Student: How does a binder hold a site that mixes greasy loops, rich in proline, leucine and tryptophan, with strands bearing arginines and an aspartate? The target is the phycocyanobilin lyase CpcT from Picosynechococcus sp., and the binder is a 75-residue miniprotein.

The target sequence is: MSHSTDAHTLARWMAGEFSNEAQALANPPLWAHIKVCMRPLPNQFFDGYGLYLEQAYSSDTSAPYRLRLFHIKPVDDHMELVHYKPKDDAKTKYMGAARNPAMMQHFDMADLDPMPGCDMIVTWSGTSFKGTVQAGKGCRVVRYNKESYLDNSFEITDNALISIDRGRDPVTNEILWGSLAGAFEFEKINNFSGEVQPH

The starting binder is: MIKYKKEAYLNAIKGIKSMLKNNPFSEEDKKFAKKRKEKLEKVVNADKKEKLKILLDKKYMEISKKFLKEFTLYR

Folding the sequences together gives this model.
């Protein structure tokens, strides 16, 4: 069965705690040992399926270094993963909520910055969902006083997440920062798919 | 079980070369990135016994984790 616009299944597969522990322990010191924790947003926060993400070092999950909100939008024969992040002055309200979902009752659209150009195009491969940052090099990140465009991708199944984070020079396309050794290979170590309500 | 994946090491070395060439790093950041690159090259060039010795070295691991945290993660 095709899942090309199946936002419910994508949300269920995304809802979980993910760890690359096996990869990090087997390949020191090529990958950081990190955890990604995603939970569905309260019903009606977006029109349709949404998730909240926290990404942290495995040793410091109380201080995630990346907070994101996603709105899954089916579009024709694929999906778009629309990206938001909390405003800087709202971060303390959000930090920790992926591991304490009762905190999400206080989430508010007014707290969020949209991330223009950073949405991902999600397609069904026949066995997995694959996401890539939308075309046009519009997702810009300044790091080391140098502007890059985000060249991220992921592939997800019901129990695994593979992801690549990379920043590239907009002119030369050369790597400026990111996952240098290869993709992160996460396994779902806690399943939150049952928290996803149908829309 | 610790593994040696030559391609992953070569990709990381290539990535650090690109970072050094294309970023306006401070002299301190350049030195640290060059140190990380040199440590990866040492693993690539070592024999099997020496590779394992390097990969179990606590100082090597500490420097490597610091580099990954400061230079590679998307926030």
């Amino acid at each position: 069965m095709s899942h090309s616009t199946d936002a419910h299944t994508l949300a269920r597969w995304m809802a979980g705690e993910f760890s690359n522990e096996a990869q990090a322990l087997a390949n020191p010191p090529l990958w950081a040992h990190i955890k990604v924790c995603m939970r569905p947003l309260p019903n009606q926060f977006f029109d349709g399926y949404g998730l909240y993400l926290e990404q942290a070092y495995s040793s410091d999950t109380s201080a995630p270094y990346r907070l994101r909100l996603f709105h899954i939008k089916p579009v024709d024969d694929h999906m778009e993963l629309v990206h938001y992040k909390p405003k800087d002055d709202a971060k303390t309200k959000y930090m920790g909520a992926a591991r304490n979902p009762a905190m999400m009752q206080h989430f508010d659209m007014a707290d969020l910055d949209p991330m223009p150009g950073c949405d991902m195009i999600v397609t069904w491969s026949g066995t997995s969902f694959k996401g890539t940052v939308q075309a046009g090099k519009g997702c810009r990140v300044v790091r080391y006083n140098k502007e890059s465009y985000l060249d991220n991708s992921f592939e997800i199944t019901d129990n695994a997440l593979i992801s690549i984070d990379r920043g590239r020079d907009p002119v030369t396309n050369e790597i400026l920062w990111g996952s240098l050794a290869g993709a992160f290979e996460f396994e779902k170590i806690n399943n939150f798919s049952g928290e996803v309500q149908p829309h | 079980m610790i593994k040696y994946k030559k391609e992953a090491y070569l990709n990381a070395i290539k990535g650090i070369k690109s970072m050094l060439k294309n970023n306006p790093f401070s002299e301190e950041d350049k030195k640290f990135a060059k140190k990380r690159k040199e440590k990866l090259e040492k693993v690539v060039n070592a024999d099997k016994k020496e590779k394992l010795k390097i990969l179990l070295d606590k100082k090597y691991m500490e420097i490597s984790k610091k580099f990954l945290k400061e230079f590679t993660l998307y926030r």

Tutor: It has to cover the nonpolar surface while leaving polar groups with partners. Every structure and change in binding here is a computed prediction, unconfirmed by measurement. Each mutant is compared with the parent, the best design so far.

Student: What does Arg75Thr do at the binder's C-terminus?

Tutor: It ranks worse. Arg75 sits near the like charge of target Arg143, but its backbone hydrogen-bonds to target Arg68. Threonine instead bonds to target Asp165 and rests against Trp177. Distant binder contacts with target Pro28 and Pro29 also lapse, so the cost may not be purely local.

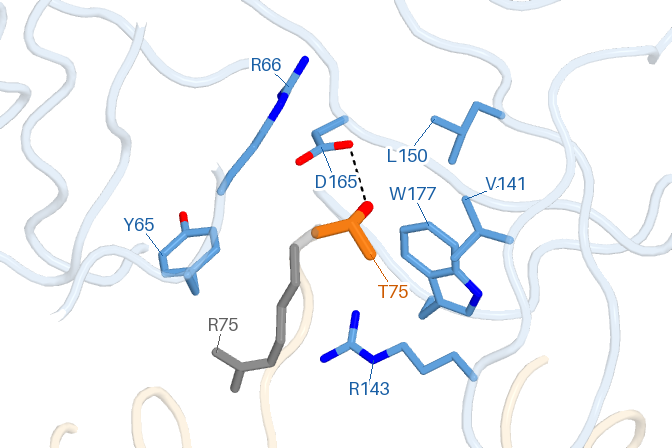
Arg75Thr near target Arg143, Asp165 and Trp177, with the old side chain gray, the new one orange and target residues blue. Dashes in these pictures mark polar contacts in a single prediction; some don't hold up in repeat predictions, and the text doesn't count them.

Student: And Arg36Val/Phe67Val/Leu68Tyr/Leu73Val?

Tutor: This mutant ranks lower. In helix 2, Val36 cannot make arginine's hydrogen bond to the target's Pro29 backbone. In helix 4, position 67 leaves target Leu180 and position 68 leaves target Leu30. In the tail, Val73 no longer reaches target Tyr65 and Phe184. Thinner nonpolar coverage is a plausible cause, though no single edit can be blamed.

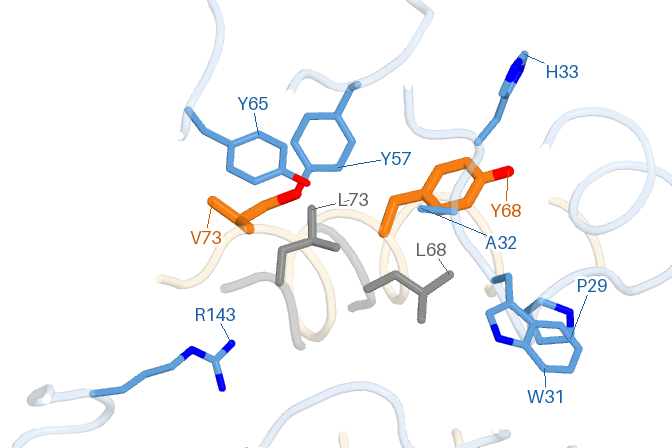
Leu68Tyr/Leu73Val with target Trp31, Ala32, Tyr57 and Tyr65.

Student: How about Lys21Ser/Pro24His/Arg75Glu?

Tutor: It ranks far worse. Ser21 only grazes target Glu174, and His24 hydrogen-bonds to target Lys146. Glu75 forms a salt bridge with target Lys91 but approaches the negative Asp88, while binder Met19 loses target Leu176 and Trp177. The new polar contacts apparently fail to compensate.

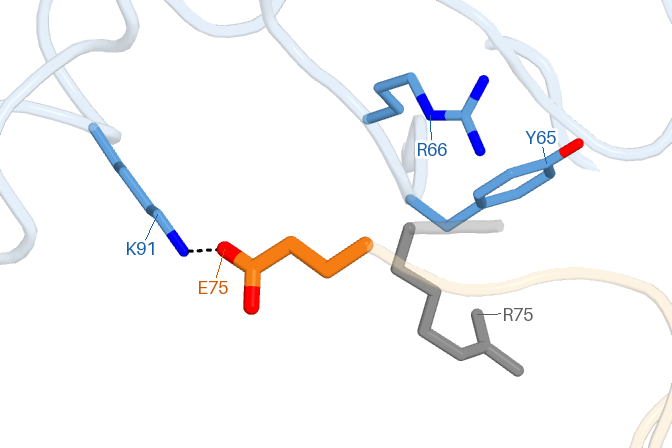
Arg75Glu with target Tyr65, Arg66 and Lys91.

Student: What comes of Ala8Asn/Phe25Leu/Lys39Tyr?

Tutor: It ranks slightly better and becomes the parent. In helix 1, Asn8 lies against target Trp31, which alanine hardly reaches. Binder Leu25 keeps the contact with target Tyr144. Tyr39 meets target Pro29, where lysine has no steady partner. Aromatic rings suit proline's flat face, but the credit belongs to the set.

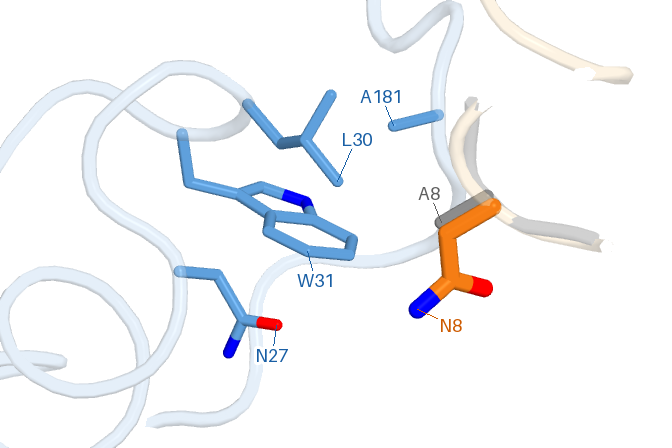
Ala8Asn with target Leu30, Trp31 and Ala181.

Student: What about Lys3Leu/Thr72Gln/Leu73Ile?

Tutor: That ranks lower. Leu3 preserves the backbone pairing with target Ala26, and Ile73 keeps leucine's partners while adding target Ile34. Gln72 leaves target Leu180 to bond with the backbone of Leu30 and Ala32. Binder Phe67 also loses target Leu180, and binder Tyr74 its bond to target Arg68, which may outweigh the gains.

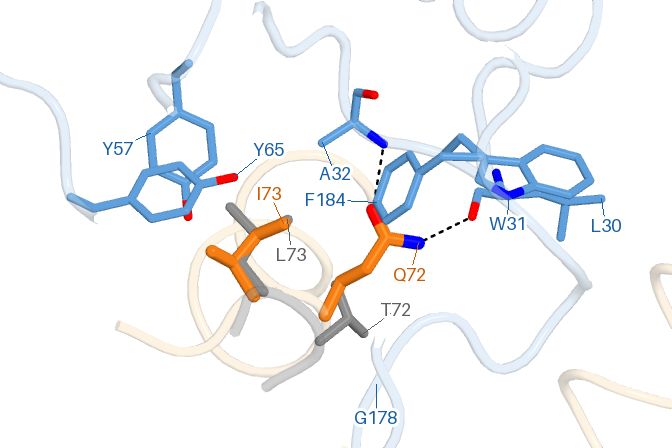
Thr72Gln/Leu73Ile with target Leu30, Ala32, Tyr57 and Phe184.

Student: And Asn8Leu/Leu55Thr/Tyr74Arg/Arg75Trp?

Tutor: It ranks about the same, so the parent stays. Leu8 adds target Leu30, and Thr55 in helix 3 adds target Pro28. Arg74 gives up tyrosine's contacts, but Trp75 takes over target Arg68, Leu150 and Trp177. One aromatic ring may be standing in for another.

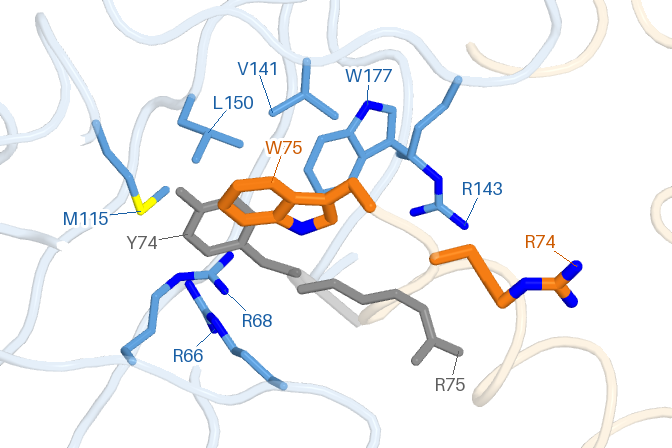
Tyr74Arg/Arg75Trp, with the old binder overlaid on the new pose, near target Arg68, Leu150 and Trp177.

Student: How does Asn23Ile/Pro24His/Arg36Leu/Phe71Trp fare?

Tutor: It ranks far lower. Ile23 and Leu36 lack the polar groups that bond to the target backbone at Leu176 and Pro29. His24 loses target Lys146, and Trp71 only brushes target Tyr144, on which phenylalanine rests. Several anchors loosen together, which probably accounts for the large drop.

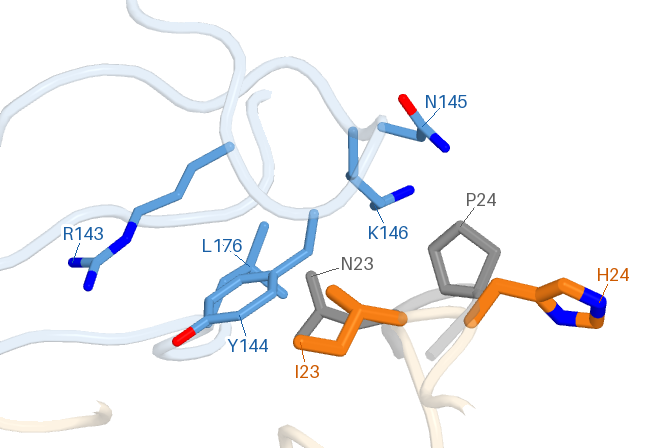
Asn23Ile/Pro24His with target Tyr144, Lys146 and Leu176.

Student: What of Met19Ile/Phe32Leu/Lys48Pro/Arg75Gln?

Tutor: This ranks slightly higher, and all four edits carry forward. Ile19 in helix 1 settles onto target Leu176, Trp177 and Leu180, whereas the parent's methionine makes only glancing contact. Gln75 retains the backbone bond to target Arg68. Binder positions 32 and 48 have no steady target contact before or after.

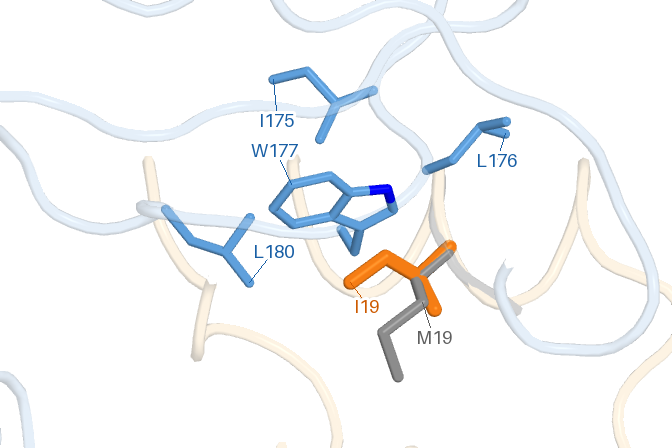
Met19Ile with target Leu176, Trp177 and Leu180.

Student: What if Ile19Met is made alone?

Tutor: The reversal ranks worse, so isoleucine itself is favored here. Methionine reaches the same target residues this time, so its partners do not explain the difference. Perhaps the stiffer, branched isoleucine gives up less freedom on packing.

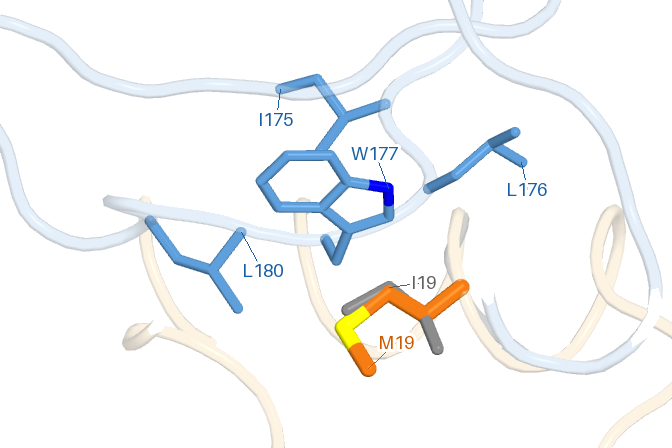
Ile19Met with target Ile175, Leu176, Trp177 and Leu180.

Student: And Ile2Lys/Ile19Met/Arg36Tyr/Gln75Phe?

Tutor: It ranks lower. Lys2 loses target Pro28, and the neighboring backbone pairing with target Ala26 goes too. Met19 keeps only target Leu176. Tyr36 still bonds to target Pro29, while Phe75 trades the bond to target Arg68 for packing against Arg66, Asp165 and Trp177. Methionine probably contributes, given its result alone.

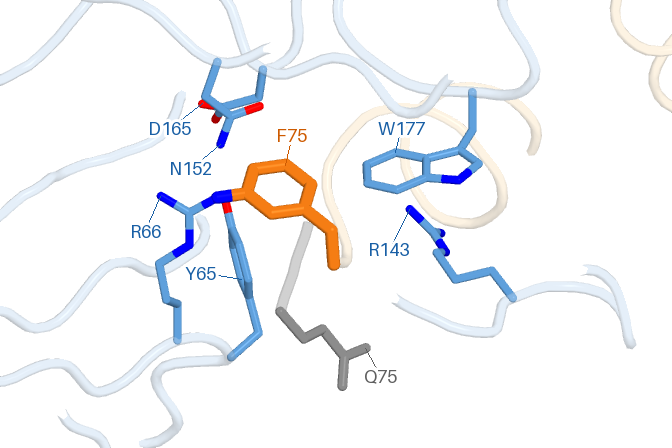
Gln75Phe with target Arg66, Asp165 and Trp177.

Student: Where does Asn23Met/Pro24Glu/Tyr74Trp land?

Tutor: It ranks worse than the parent. Met23 keeps asparagine's packing but loses its bond to the target's Leu176 backbone, and Glu24 leaves target Lys146. Trp74 shifts toward target Val141 and Arg143, giving up Leu150, Asp165 and the Arg68 hydrogen bond. Extra bulk seems a poor replacement for those polar links.

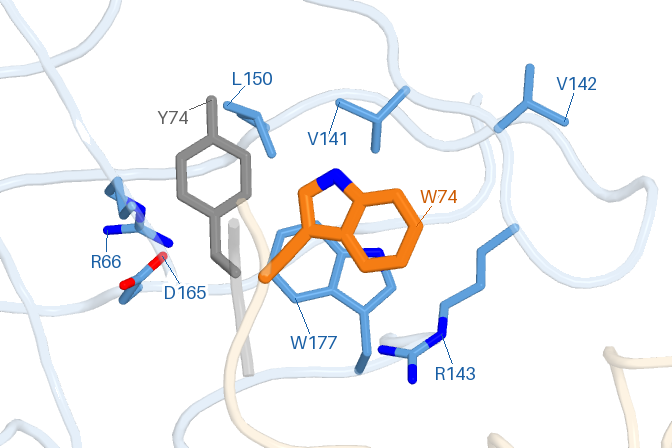
Tyr74Trp with target Arg66, Val141, Arg143 and Trp177.

Student: What does Arg36Gln do?

Tutor: It ranks better and becomes the parent. Glutamine keeps the hydrogen bond to the target's Pro29 backbone. Binder Ser64 now bonds there too, and binder Leu40 and Thr72 gain target Leu30 and Leu180, respectively. A shorter, neutral donor may let this nonpolar loop nestle closer. The gain comes despite the tail losing backbone bonds to target Arg66 and Arg68.

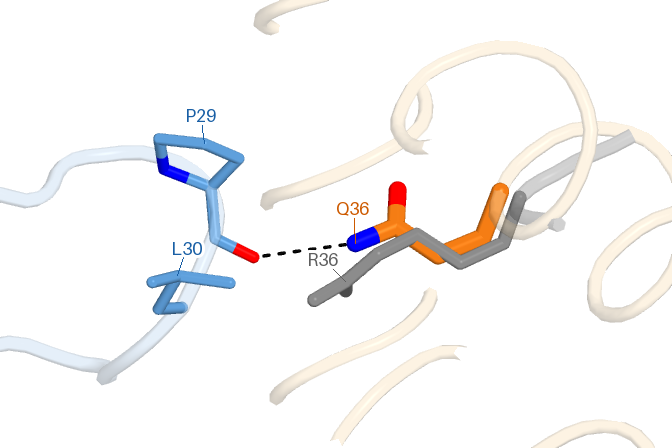
Arg36Gln with target Pro29 and Leu30.

Student: How about Ile2Lys/Tyr9Phe/Thr72Phe?

Tutor: That mutant ranks far worse. Phe9 retains target Pro29 and Leu30, but Lys2 loses target Pro28, and binder Lys3 comes away from target Ala26. Phe72 leaves target Leu180 for a wider patch including Ile34, Asp165 and Phe184. Either the shifted N-terminus or a bulky ring beside aspartate could be responsible.

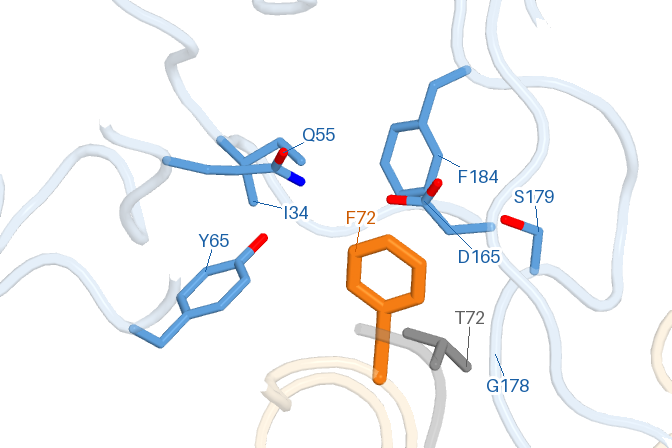
Thr72Phe with target Ile34, Asp165, Gly178 and Phe184.

Student: And Ala12Phe/Thr72Asp/Leu73Glu/Tyr74Asp?

Tutor: It ranks lower. Phe12 adds target Leu30, and Asp72 moves from target Gly178 and Leu180 to Phe184. Glu73 and Asp74 form salt bridges with target Arg66 and Arg68, but position 73 loses most of its nonpolar packing and approaches target Asp165. Stripping water from clustered acids may cost more than the bridges return.

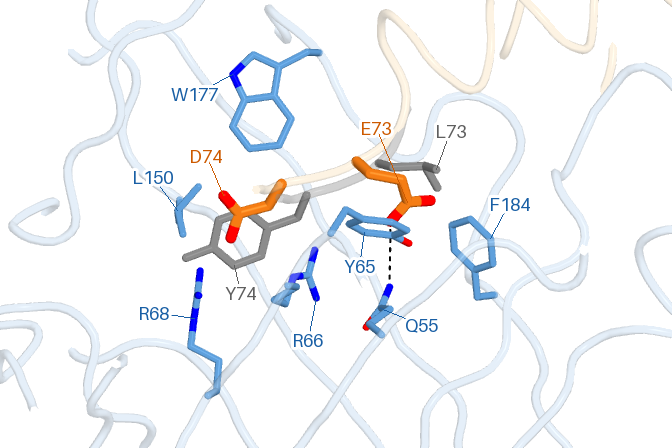
Leu73Glu/Tyr74Asp with target Tyr65, Arg66 and Arg68.

Student: What happens with Asn23Phe/Leu68Trp/Thr72His?

Tutor: The mutant ranks worse. Phe23 touches more of the target but forfeits the bond to its Leu176 backbone. Trp68 extends to target Pro28 and Pro29, and His72 bonds to target Gly178. Both His72 and binder Ile19 lose target Leu180. Broader contact apparently does not offset these losses.

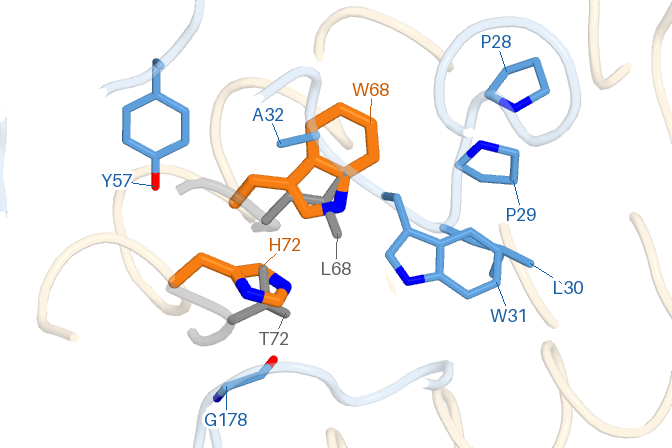
Leu68Trp/Thr72His with target Pro29, Trp31, Tyr57 and Gly178.

Student: And Tyr9Val/Ile16Leu/Glu70Ile?

Tutor: It ranks lower. Val9 keeps target Leu30 but falls short of Pro29. Leu16 still only skims target Leu180, and Ile70 preserves the backbone bonds to target Arg143 and Tyr144. The missing ring at binder position 9 is a likely cause, though it is not isolated.

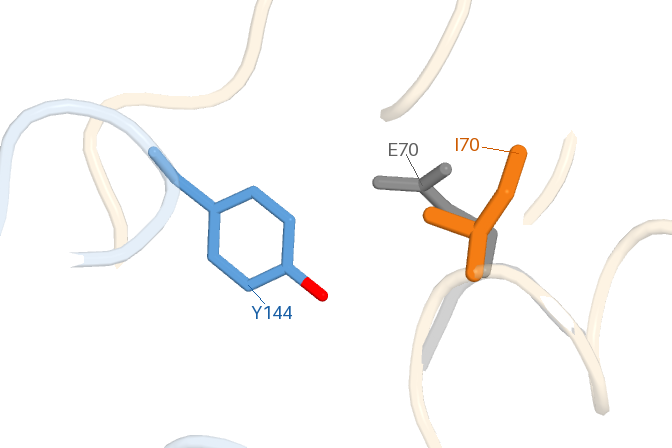
Glu70Ile beside target Tyr144.

Student: Which design is best overall?

Tutor: The one carrying Ala8Asn/Met19Ile/Phe25Leu/Phe32Leu/Arg36Gln/Lys39Tyr/Lys48Pro/Arg75Gln. It ranks far better than the start, and its interface is predicted with confidence.

Its sequence is: MIKYKKENYLNAIKGIKSILKNNPLSEEDKKLAKKQKEYLEKVVNADPKEKLKILLDKKYMEISKKFLKEFTLYQ

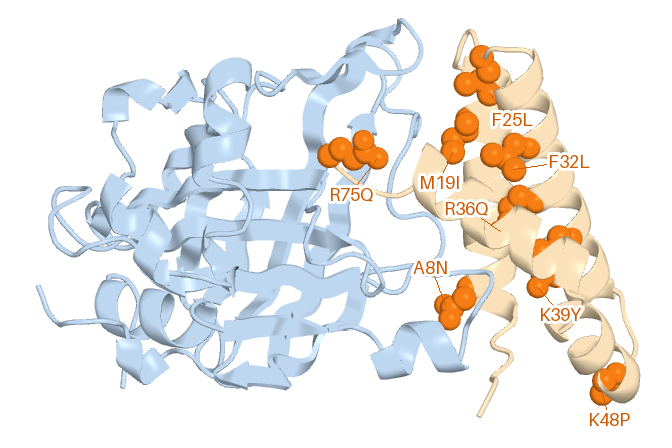
The whole final complex, with the target pale blue, the binder pale orange and side chains that differ from the start as orange spheres.

Student: So what does this target want from a binder?

Tutor: The predictions favor nonpolar cover on the target's loops, pinned by hydrogen bonds to their backbone. Binder Ile2, Tyr9, Tyr39 and Leu68 surround the target stretch from Pro28 to Ala32, with Gln36 as a neutral donor. Branched Ile19 covers target Leu176, Trp177 and Leu180, while binder Asn23 bonds to that loop. In the tail, they favor a small Thr72, an aliphatic Leu73 among the target's aromatic rings, and a ring such as Tyr74 against target Leu150 and Trp177.

Single edits support isoleucine over methionine at binder position 19, glutamine over arginine at 36, and arginine over threonine at 75. The rest comes from combined edits and is less certain. On that evidence, the predictions favor avoiding acids in the tail, lysine at position 2, bulk at 72, and side chains at 23 or 36 that cannot donate a hydrogen bond.